# Nanobody contacts with a HEPN domain-containing protein

Target, a HEPN domain-containing protein: MKGEAIASLVKTGELRLKQLDKERVKSAIAFAETNARVAKTFPLNEESATIIFSAVYESVRQLGMAKWWLLGYDPSNHGITLDLLKEMDIKDKVKLNYLDRFKSIRHDAHYRVVMASLSQAKEIIDFWETSGKQILEILKLAVK

Starting nanobody, numbered sequentially along its chain: EVQLVESGGGLVQAGGSLRLSCVASGIDFDFYAFAWYRQPPGNERDWVATINVVGTKYADSVKGRFTVSRDNAKNTLYLQMNSLEPEDTATYYCWDFMKFIWGQGTLVTVSS

Folding the sequences together gives this model.
């Protein structure tokens, strides 16, 4: 995301300046890791797919928040929380294009009461095992 | 493309001072966060200090002796190191938090 876009988001109140709290960042990263790990221990089927998808999505969202907090910003809405993850230079970074798809699936599950499919749950789990783990390792170094 | 170039390392006696610079190119420097890390010989990289758009944080081992600052007009990050100790001997790296790019490092040697 370019500086002009960040400046615009601050002007509209969608981003607020926030003092860096390294311990809170560490806690969000630890939660993201643990939450995704525990979610994967449950049997995955059509009945569990929505809950598992939502849990893994929340792990991804926490990584997005952590990156914003490291830069000194606090997003006031969910729409931009993942935006800094999209530009990360990781292996197989084309998978970062799925973040908007995951956000839409989570939105539909929450507001339109549309359950996530087994296929969608498998997609976000695969995302976590590949791109999510790389993001997690980078953020652990950034907060160390 | 993002590049970070550290400079200002060298040999200094204990109790002395040194200022490191990190020049950044290819980024929106004013809106990003940066850190200094150091790697003592034979050891892992340790966090030294962080500066973001709001403020600064320091490792306990350098608090009160080191100061991180930025000059946005020059796209340059600084580390002022005072009261240097032999334990401060390391290669010092800057790191950007937007692209997570490392500089190549600058060696600081503190003699007793």
């Amino acid at each position: 995301m370019k500086g002009e876009a960040i400046a615009s988001l601050v002007k509209t109140g969608e981003l607020r300046l926030k003092q860096l709290d390294k311990e809170r960042v560490k806690s969000a990263i630890a939660f993201a890791e643990t939450n995704a790990r525990v979610a994967k221990t449950f049997p995955l089927n059509e009945e569990s797919a929505t809950i598992i998808f939502s849990a893994v999505y929340e792990s991804v969202r926490q990584l997005g928040m952590a990156k914003w907090w490291l830069l000194g910003y606090d997003p006031s809405n969910h729409g931009i929380t993942l935006d800094l993850l999209k530009e990360m230079d990781i292996k197989d970074k084309v998978k970062l294009n799925y973040l908007d798809r995951f956000k839409s699936i989570r939105h539909d599950a929450h507001y339109r009461v549309v359950m996530a499919s087994l296929s969608q749950a498998k997609e976000i789990i695969d995302f976590w095992e590949t791109s999510g783990k790389q993001i997690l390792e980078i953020l652990k170094l950034a907060v160390k | 493309e993002v590049q970070l170039v550290e400079s200002g390392g060298g040999l200094v006696q204990a109790g002395g001072s040194l200022r490191l610079s990190c020049v950044a190119s290819g980024i929106d420097f004013d809106f990003y966060a940066f850190a200094w890390y150091r790697q003592p010989p034979g050891n892992e990289r340790d966090w030294v200090a962080t500066i973001n758009v709001v403020g600064t944080k320091y490792a306990d081992s350098v608090k009160g002796r080191f100061t991180v600052s930025r000059d946005n007009a020059k796209n340059t990050l600084y580390l002022q190191m005072n009261s240097l100790e032999p334990e401060d001997t390391a290669t010092y790296y800057c790191w950007d938090f937007m692209k997570f790019i490392w500089g190549q490092g600058t060696l600081v040697t503190v003699s007793s």

All structures and binding effects here were predicted by computation, and none was measured.

## CDR1 and CDR3

The first design combined Phe31Tyr, Tyr32Phe and Phe97Pro. In CDR1, Phe31 lay against target Gly3, Ile6 and Ala7 and made a backbone hydrogen bond to Tyr73, while Tyr32 bonded to the backbone of target Met1. Phe97, in CDR3, covered target Leu70 and Ala142. Predicted affinity fell sharply relative to the starting design, which remained the incumbent. No reliable binding geometry emerged. Losing a hydroxyl or constraining CDR3 with proline could each have contributed.

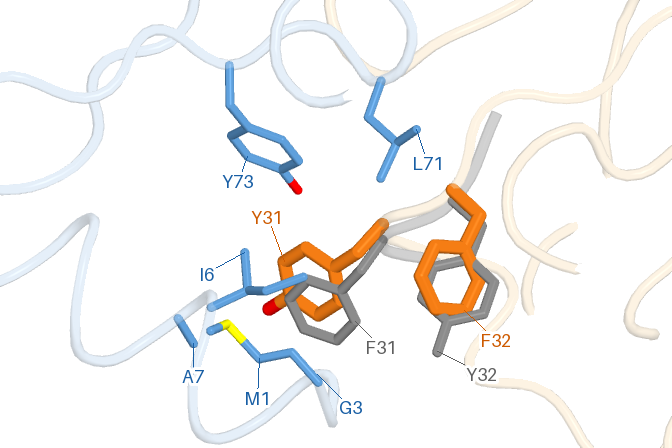
Phe31Tyr and Tyr32Phe overlaid on the earlier pose near target Met1, Gly3, Ala7 and Tyr73, with old side chains gray, new ones orange and target residues blue. Here and below, any dashes link polar atoms that lie close in one sampled model; the text follows the consensus of the predictions, so the two can differ.

Lys99Arg changed a CDR3 residue that only grazed target Glu87. The variant's computed affinity decreased, and its placement became uncertain. Both side chains are positive, and so faint a contact did not explain the loss.

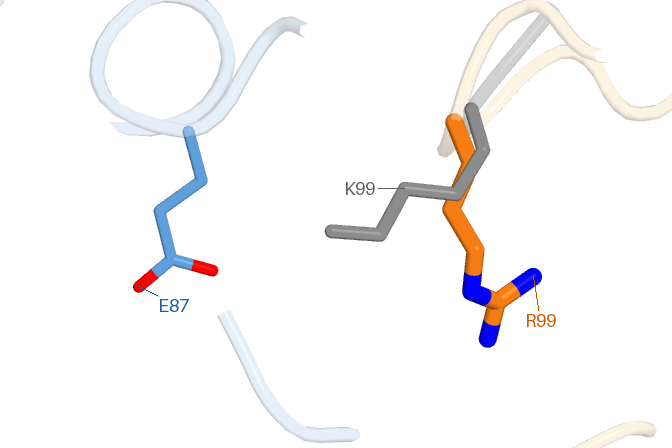
Lys99Arg beside target Glu87.

## CDR2 and its CDR1 neighbours

Asp28Tyr, Phe31His and Val53Leu came together. Asp28 hydrogen-bonded to the backbone of target Gly3, beside the helix patch under Phe31, and Val53 in CDR2 rested on target Gly72 and Tyr73. The predicted advantage went to the incumbent by a wide margin. The variant had no dependable pose, perhaps because it gave up the aspartate's bond or put polar histidine on a nonpolar patch.

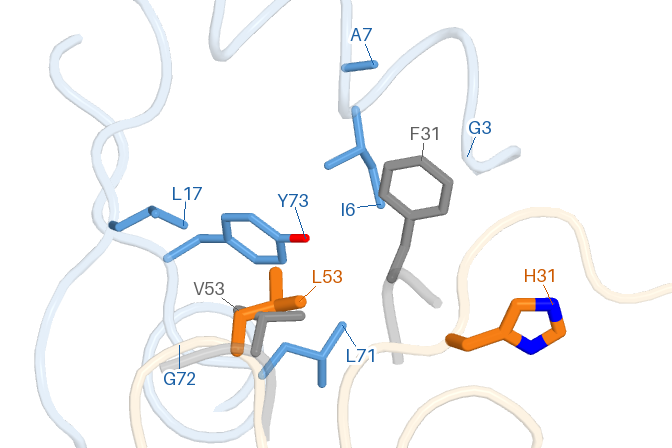
Phe31His and Val53Leu overlaid on the earlier pose, with target Gly3, Ala7, Gly72 and Tyr73.

Phe31Met, Val53Tyr and Lys57Ala altered two of those sites again, along with a CDR2 lysine that brushed target Leu20. With these swaps, the modelled hold on the target loosened greatly. The binder found no clear position. Flexible methionine may have covered the helix less well than a ring, but no swap was tested separately.

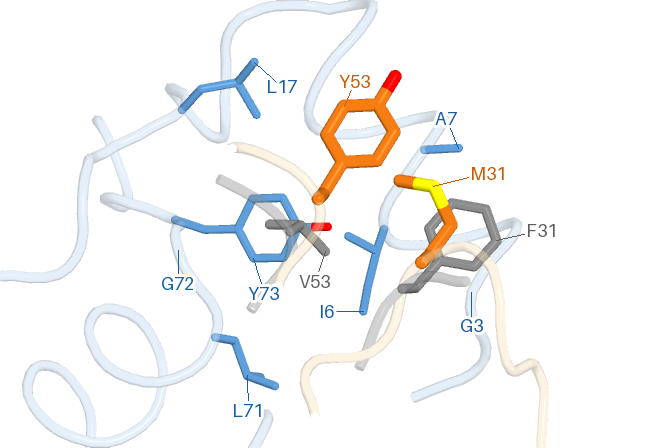
Phe31Met and Val53Tyr near target Gly3, Ile6, Ala7 and Tyr73.

Val54Asp replaced a CDR2 side chain nestled against target Lys18, Gln19 and Gly72. Under this variant, interaction was predicted to be strongly disfavoured, and no trustworthy complex formed. Although Lys18 might seem a natural partner, stripping water from a carboxylate in this close contact probably cost more than any attraction repaid.

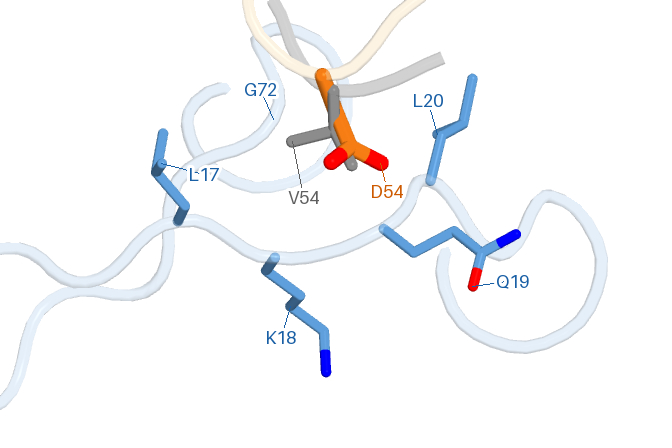
Val54Asp beside target Lys18, Gln19 and Gly72.

Asp28Ile and Val54His changed the residue bonded to target Gly3 and the valine beside target Lys18 and Gln19. When introduced together, they severely impaired predicted binding and left the pose unresolved. Isoleucine cannot make a side-chain hydrogen bond, and histidine may have crowded the target loop; either could have been responsible.

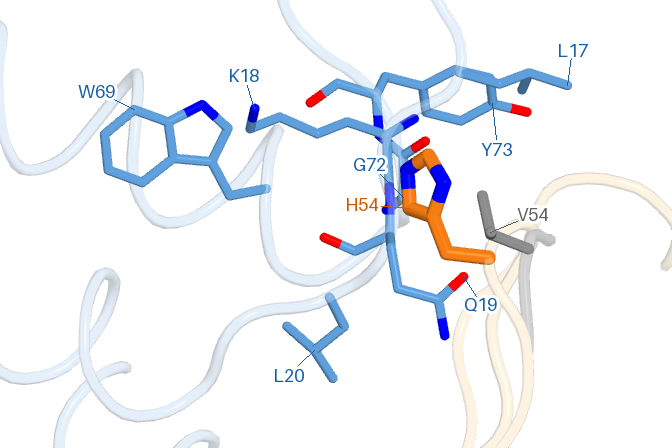
Val54His overlaid on the earlier pose, among target Lys18, Gln19, Gly72 and Tyr73.

## The surface around target Leu70 and Gly72

Val53Leu and Phe97Leu replaced the valine on target Gly72 and Tyr73 and the ring on target Leu70 and Ala142. Computed affinity increased over the incumbent's, and both swaps were carried forward. Leu53 retained Tyr73 and Leu97 retained Leo70's side of the patch, while framework Trp47 lost touch with target Lys144. These contacts did not account for the gain, though both sites stayed hydrophobic and may have fitted more comfortably.

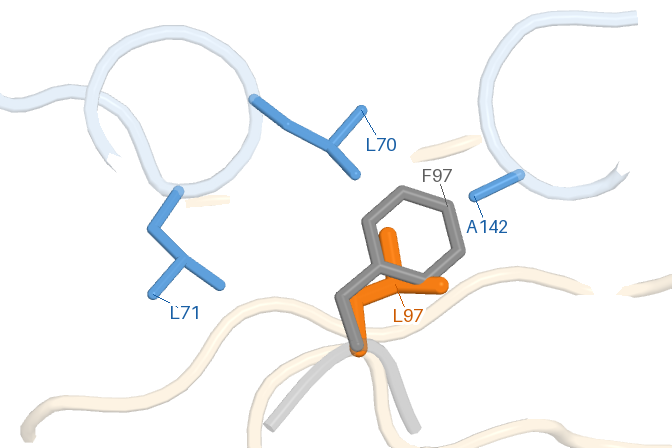
Phe97Leu beside target Leu70, Leu71 and Ala142.

Val54Ala trimmed a side chain that now touched target Leu17, Lys18 and Gln19. The variant's predicted affinity rose, making it the incumbent. Ala54 stayed against Leu17 and Lys18, and binder Met98 gained contact with target Glu87. Together with the aspartate and histidine designs, this suggested a tight site suited to a small, uncharged residue.

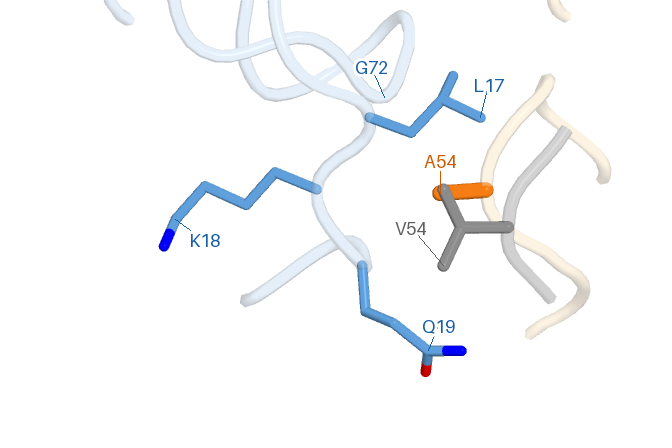
Val54Ala against target Leu17, Lys18, Gln19 and Gly72.

## The pocket around binder Phe100

The next design paired Phe34Met with Phe100Leu. Phe34 in CDR1 had no lasting target contact, whereas Phe100 in CDR3 sat among target Lys67, Leu70, Met88, Ile138 and Leu139. In computed binding, the incumbent held a large advantage. The variant could not be placed reliably. Leucine may have underfilled the pocket, or methionine may have disturbed the nanobody's own core.

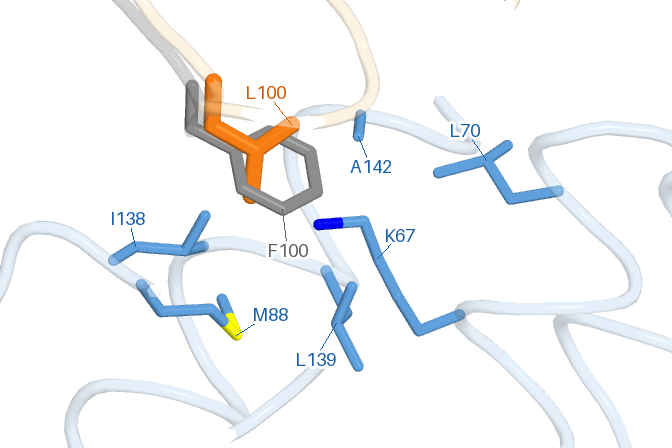
Phe100Leu among target Lys67, Leu70, Met88, Ile138 and Leu139.

Tyr32Ala, Thr50Ser and Phe100Tyr changed the same pocket residue, a tyrosine that skimmed target Met1, and a CDR2 threonine resting on target Leu20. The predicted grip slackened drastically, with no credible pose. A hydroxyl would be costly to bury in this largely hydrophobic pocket, although the two smaller side chains could also have removed useful packing.

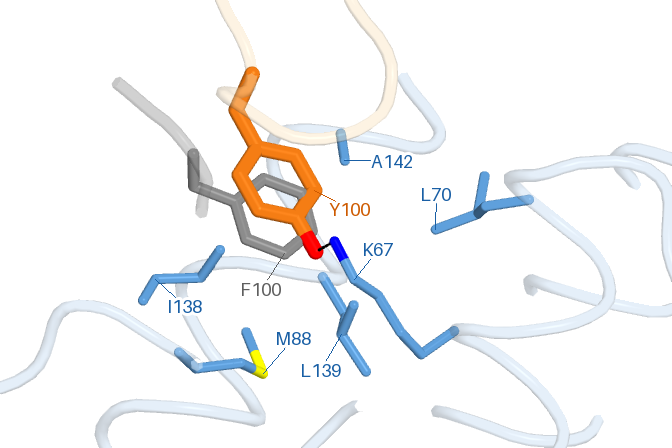
Phe100Tyr with target Lys67, Leu70, Met88, Ile138 and Leu139.

Phe100Leu was then made alone, removing the ring from between target Lys67, Met88 and their hydrophobic neighbours. Interaction was strongly disfavoured in the prediction, and the binding geometry was again uncertain. This swap was therefore damaging even without Phe34Met. The pocket apparently needed the breadth of phenylalanine as well as its hydrophobicity.

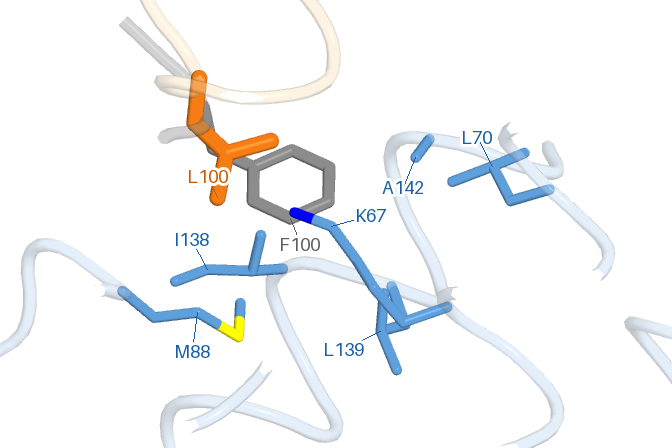
Phe100Leu alone, surrounded by target Lys67, Met88, Ile138 and Leu139.

## CDR2 along target Leu70 to Tyr73

Asp28His, Leu53Phe and Leu97Met were combined. Asp28 still bonded to the backbone of target Gly3, Leu53 leaned on target Tyr73, and Leu97 by now only brushed target Lys67, Leu71 and Ala142. The swaps greatly impaired modelled binding, leaving no well-defined complex. Every design that replaced Asp28 had fared badly, but always with other swaps present, so its role remained uncertain.

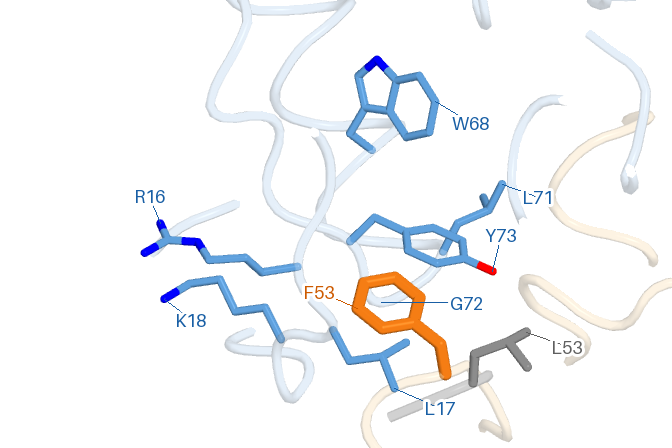
Leu53Phe overlaid on the earlier pose near target Leu17, Leu71, Gly72 and Tyr73.

Phe31Tyr, Leu53Phe and Lys57Asn changed the residues lying, respectively, on target Gly3 and Ala7, on Tyr73, and on Leu20. Predicted affinity rose greatly, and this design replaced the incumbent. All three sites kept those partners, and Phe53 added a hydrogen bond between its backbone and that of target Leu71. Binder Ala54 gained target Gln19 and Gly72, and binder Lys99 bonded to the backbone of target Glu87. The Asp28 bond and the Thr50 contact with target Leu20 disappeared.

The new ring at 53 may have helped seat CDR2, but the credit belonged to the combination. Phe31Tyr and Leu53Phe had each appeared in a much poorer design, showing how little a grouped result says about one swap.

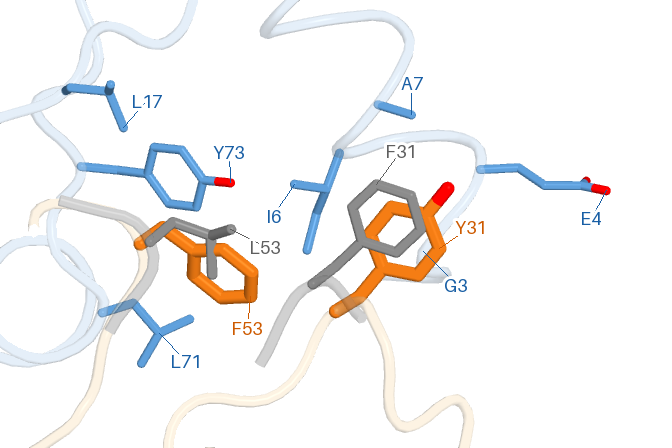
Phe31Tyr and Leu53Phe with target Gly3, Ala7, Leu71 and Tyr73.

Phe34Met, Phe53Leu and Phe100Leu followed. Phe34 still made no steady contact, Phe53 engaged target Leu71 and Tyr73, and Phe100 touched target Lys67, Met88, Ile138 and Leu139. The variant's computed affinity dropped steeply. Leu100 reached only Ile138, and Met34 made no steady contact either. Leu53 lay on target Leu17 and Tyr73 without the backbone bond to Leu71. Binder Asp28 regained its bond, but Asn52 lost its bond to target Leu70, and Ala54 lost its bond to Gln19 and its contact with Gly72. An underfilled pocket and a loosened CDR2 probably both contributed.

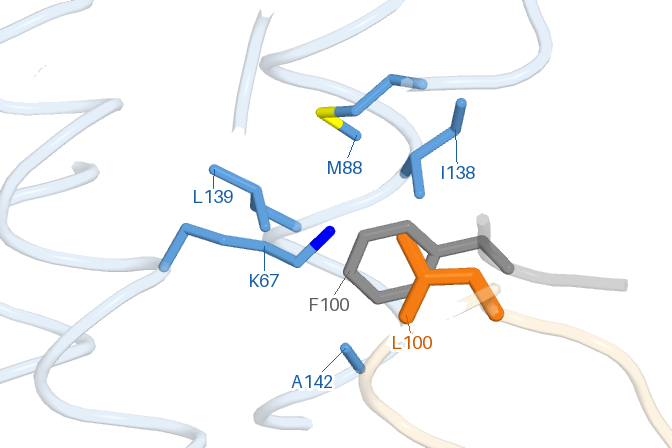
Phe100Leu beside target Lys67, Met88, Ile138 and Leu139.

Asn52Phe replaced a CDR2 residue that hydrogen-bonded to the backbone of target Leu70 and pressed against Leu71. The predicted comparison heavily favoured the incumbent, and the variant had no settled pose. Despite the neighbouring leucines, the site seemed to need a compact polar group, since phenylalanine adds bulk and cannot reproduce the amide's bond.

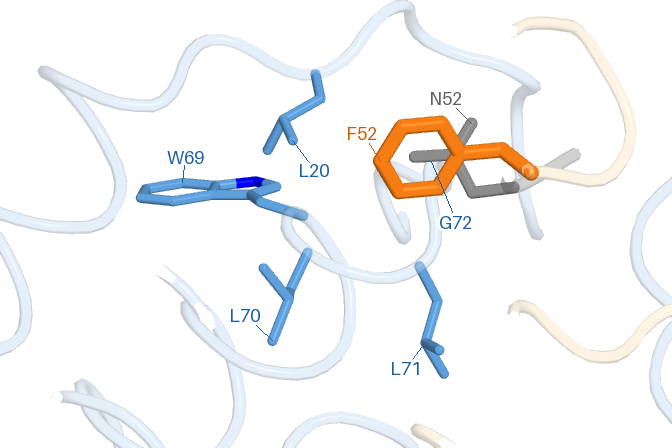
Asn52Phe near target Trp69, Leu70, Leu71 and Gly72.

## The whole interface

The best design carried Phe31Tyr, Val53Phe, Val54Ala, Lys57Asn and Phe97Leu. Its interface was modelled with confidence, and its predicted binding far exceeded that of the starting nanobody.

Final sequence: EVQLVESGGGLVQAGGSLRLSCVASGIDFDYYAFAWYRQPPGNERDWVATINFAGTNYADSVKGRFTVSRDNAKNTLYLQMNSLEPEDTATYYCWDLMKFIWGQGTLVTVSS

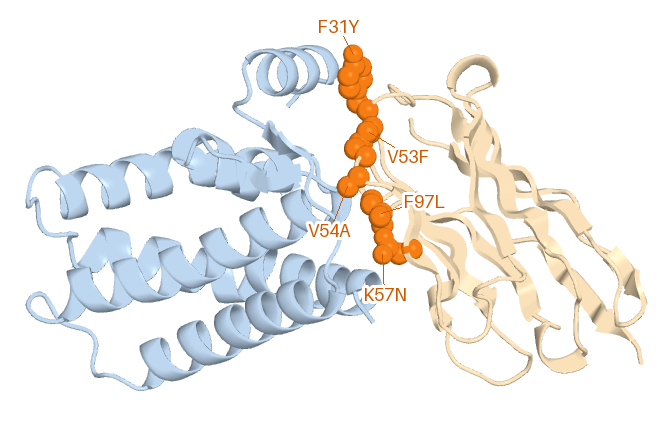
The final complex, with the target pale blue, the binder pale orange and side chains that differ from the start shown as orange spheres.

The predictions favoured phenylalanine at binder position 100, in the pocket formed by target Lys67, Met88, Ile138 and Leu139. In CDR2 they favoured Asn52 for its bond to target Leu70 and small, neutral Ala54 against target Lys18, Gln19 and Gly72. Lysine was preferred to arginine at 99 and ended in a salt bridge with target Glu87. Aromatic residues at 31 and 53, together with Asn57 and Leu97, were supported only in combination. Binder Tyr37, Trp95 and Trp102 met the target helix around Leu141, and Met98 lay on target Leu71 and Leu84, though none was varied.

The clearest things to avoid, on these predictions, were a smaller aliphatic residue at 100, a bulky nonpolar ring at 52 and a negative charge at 54.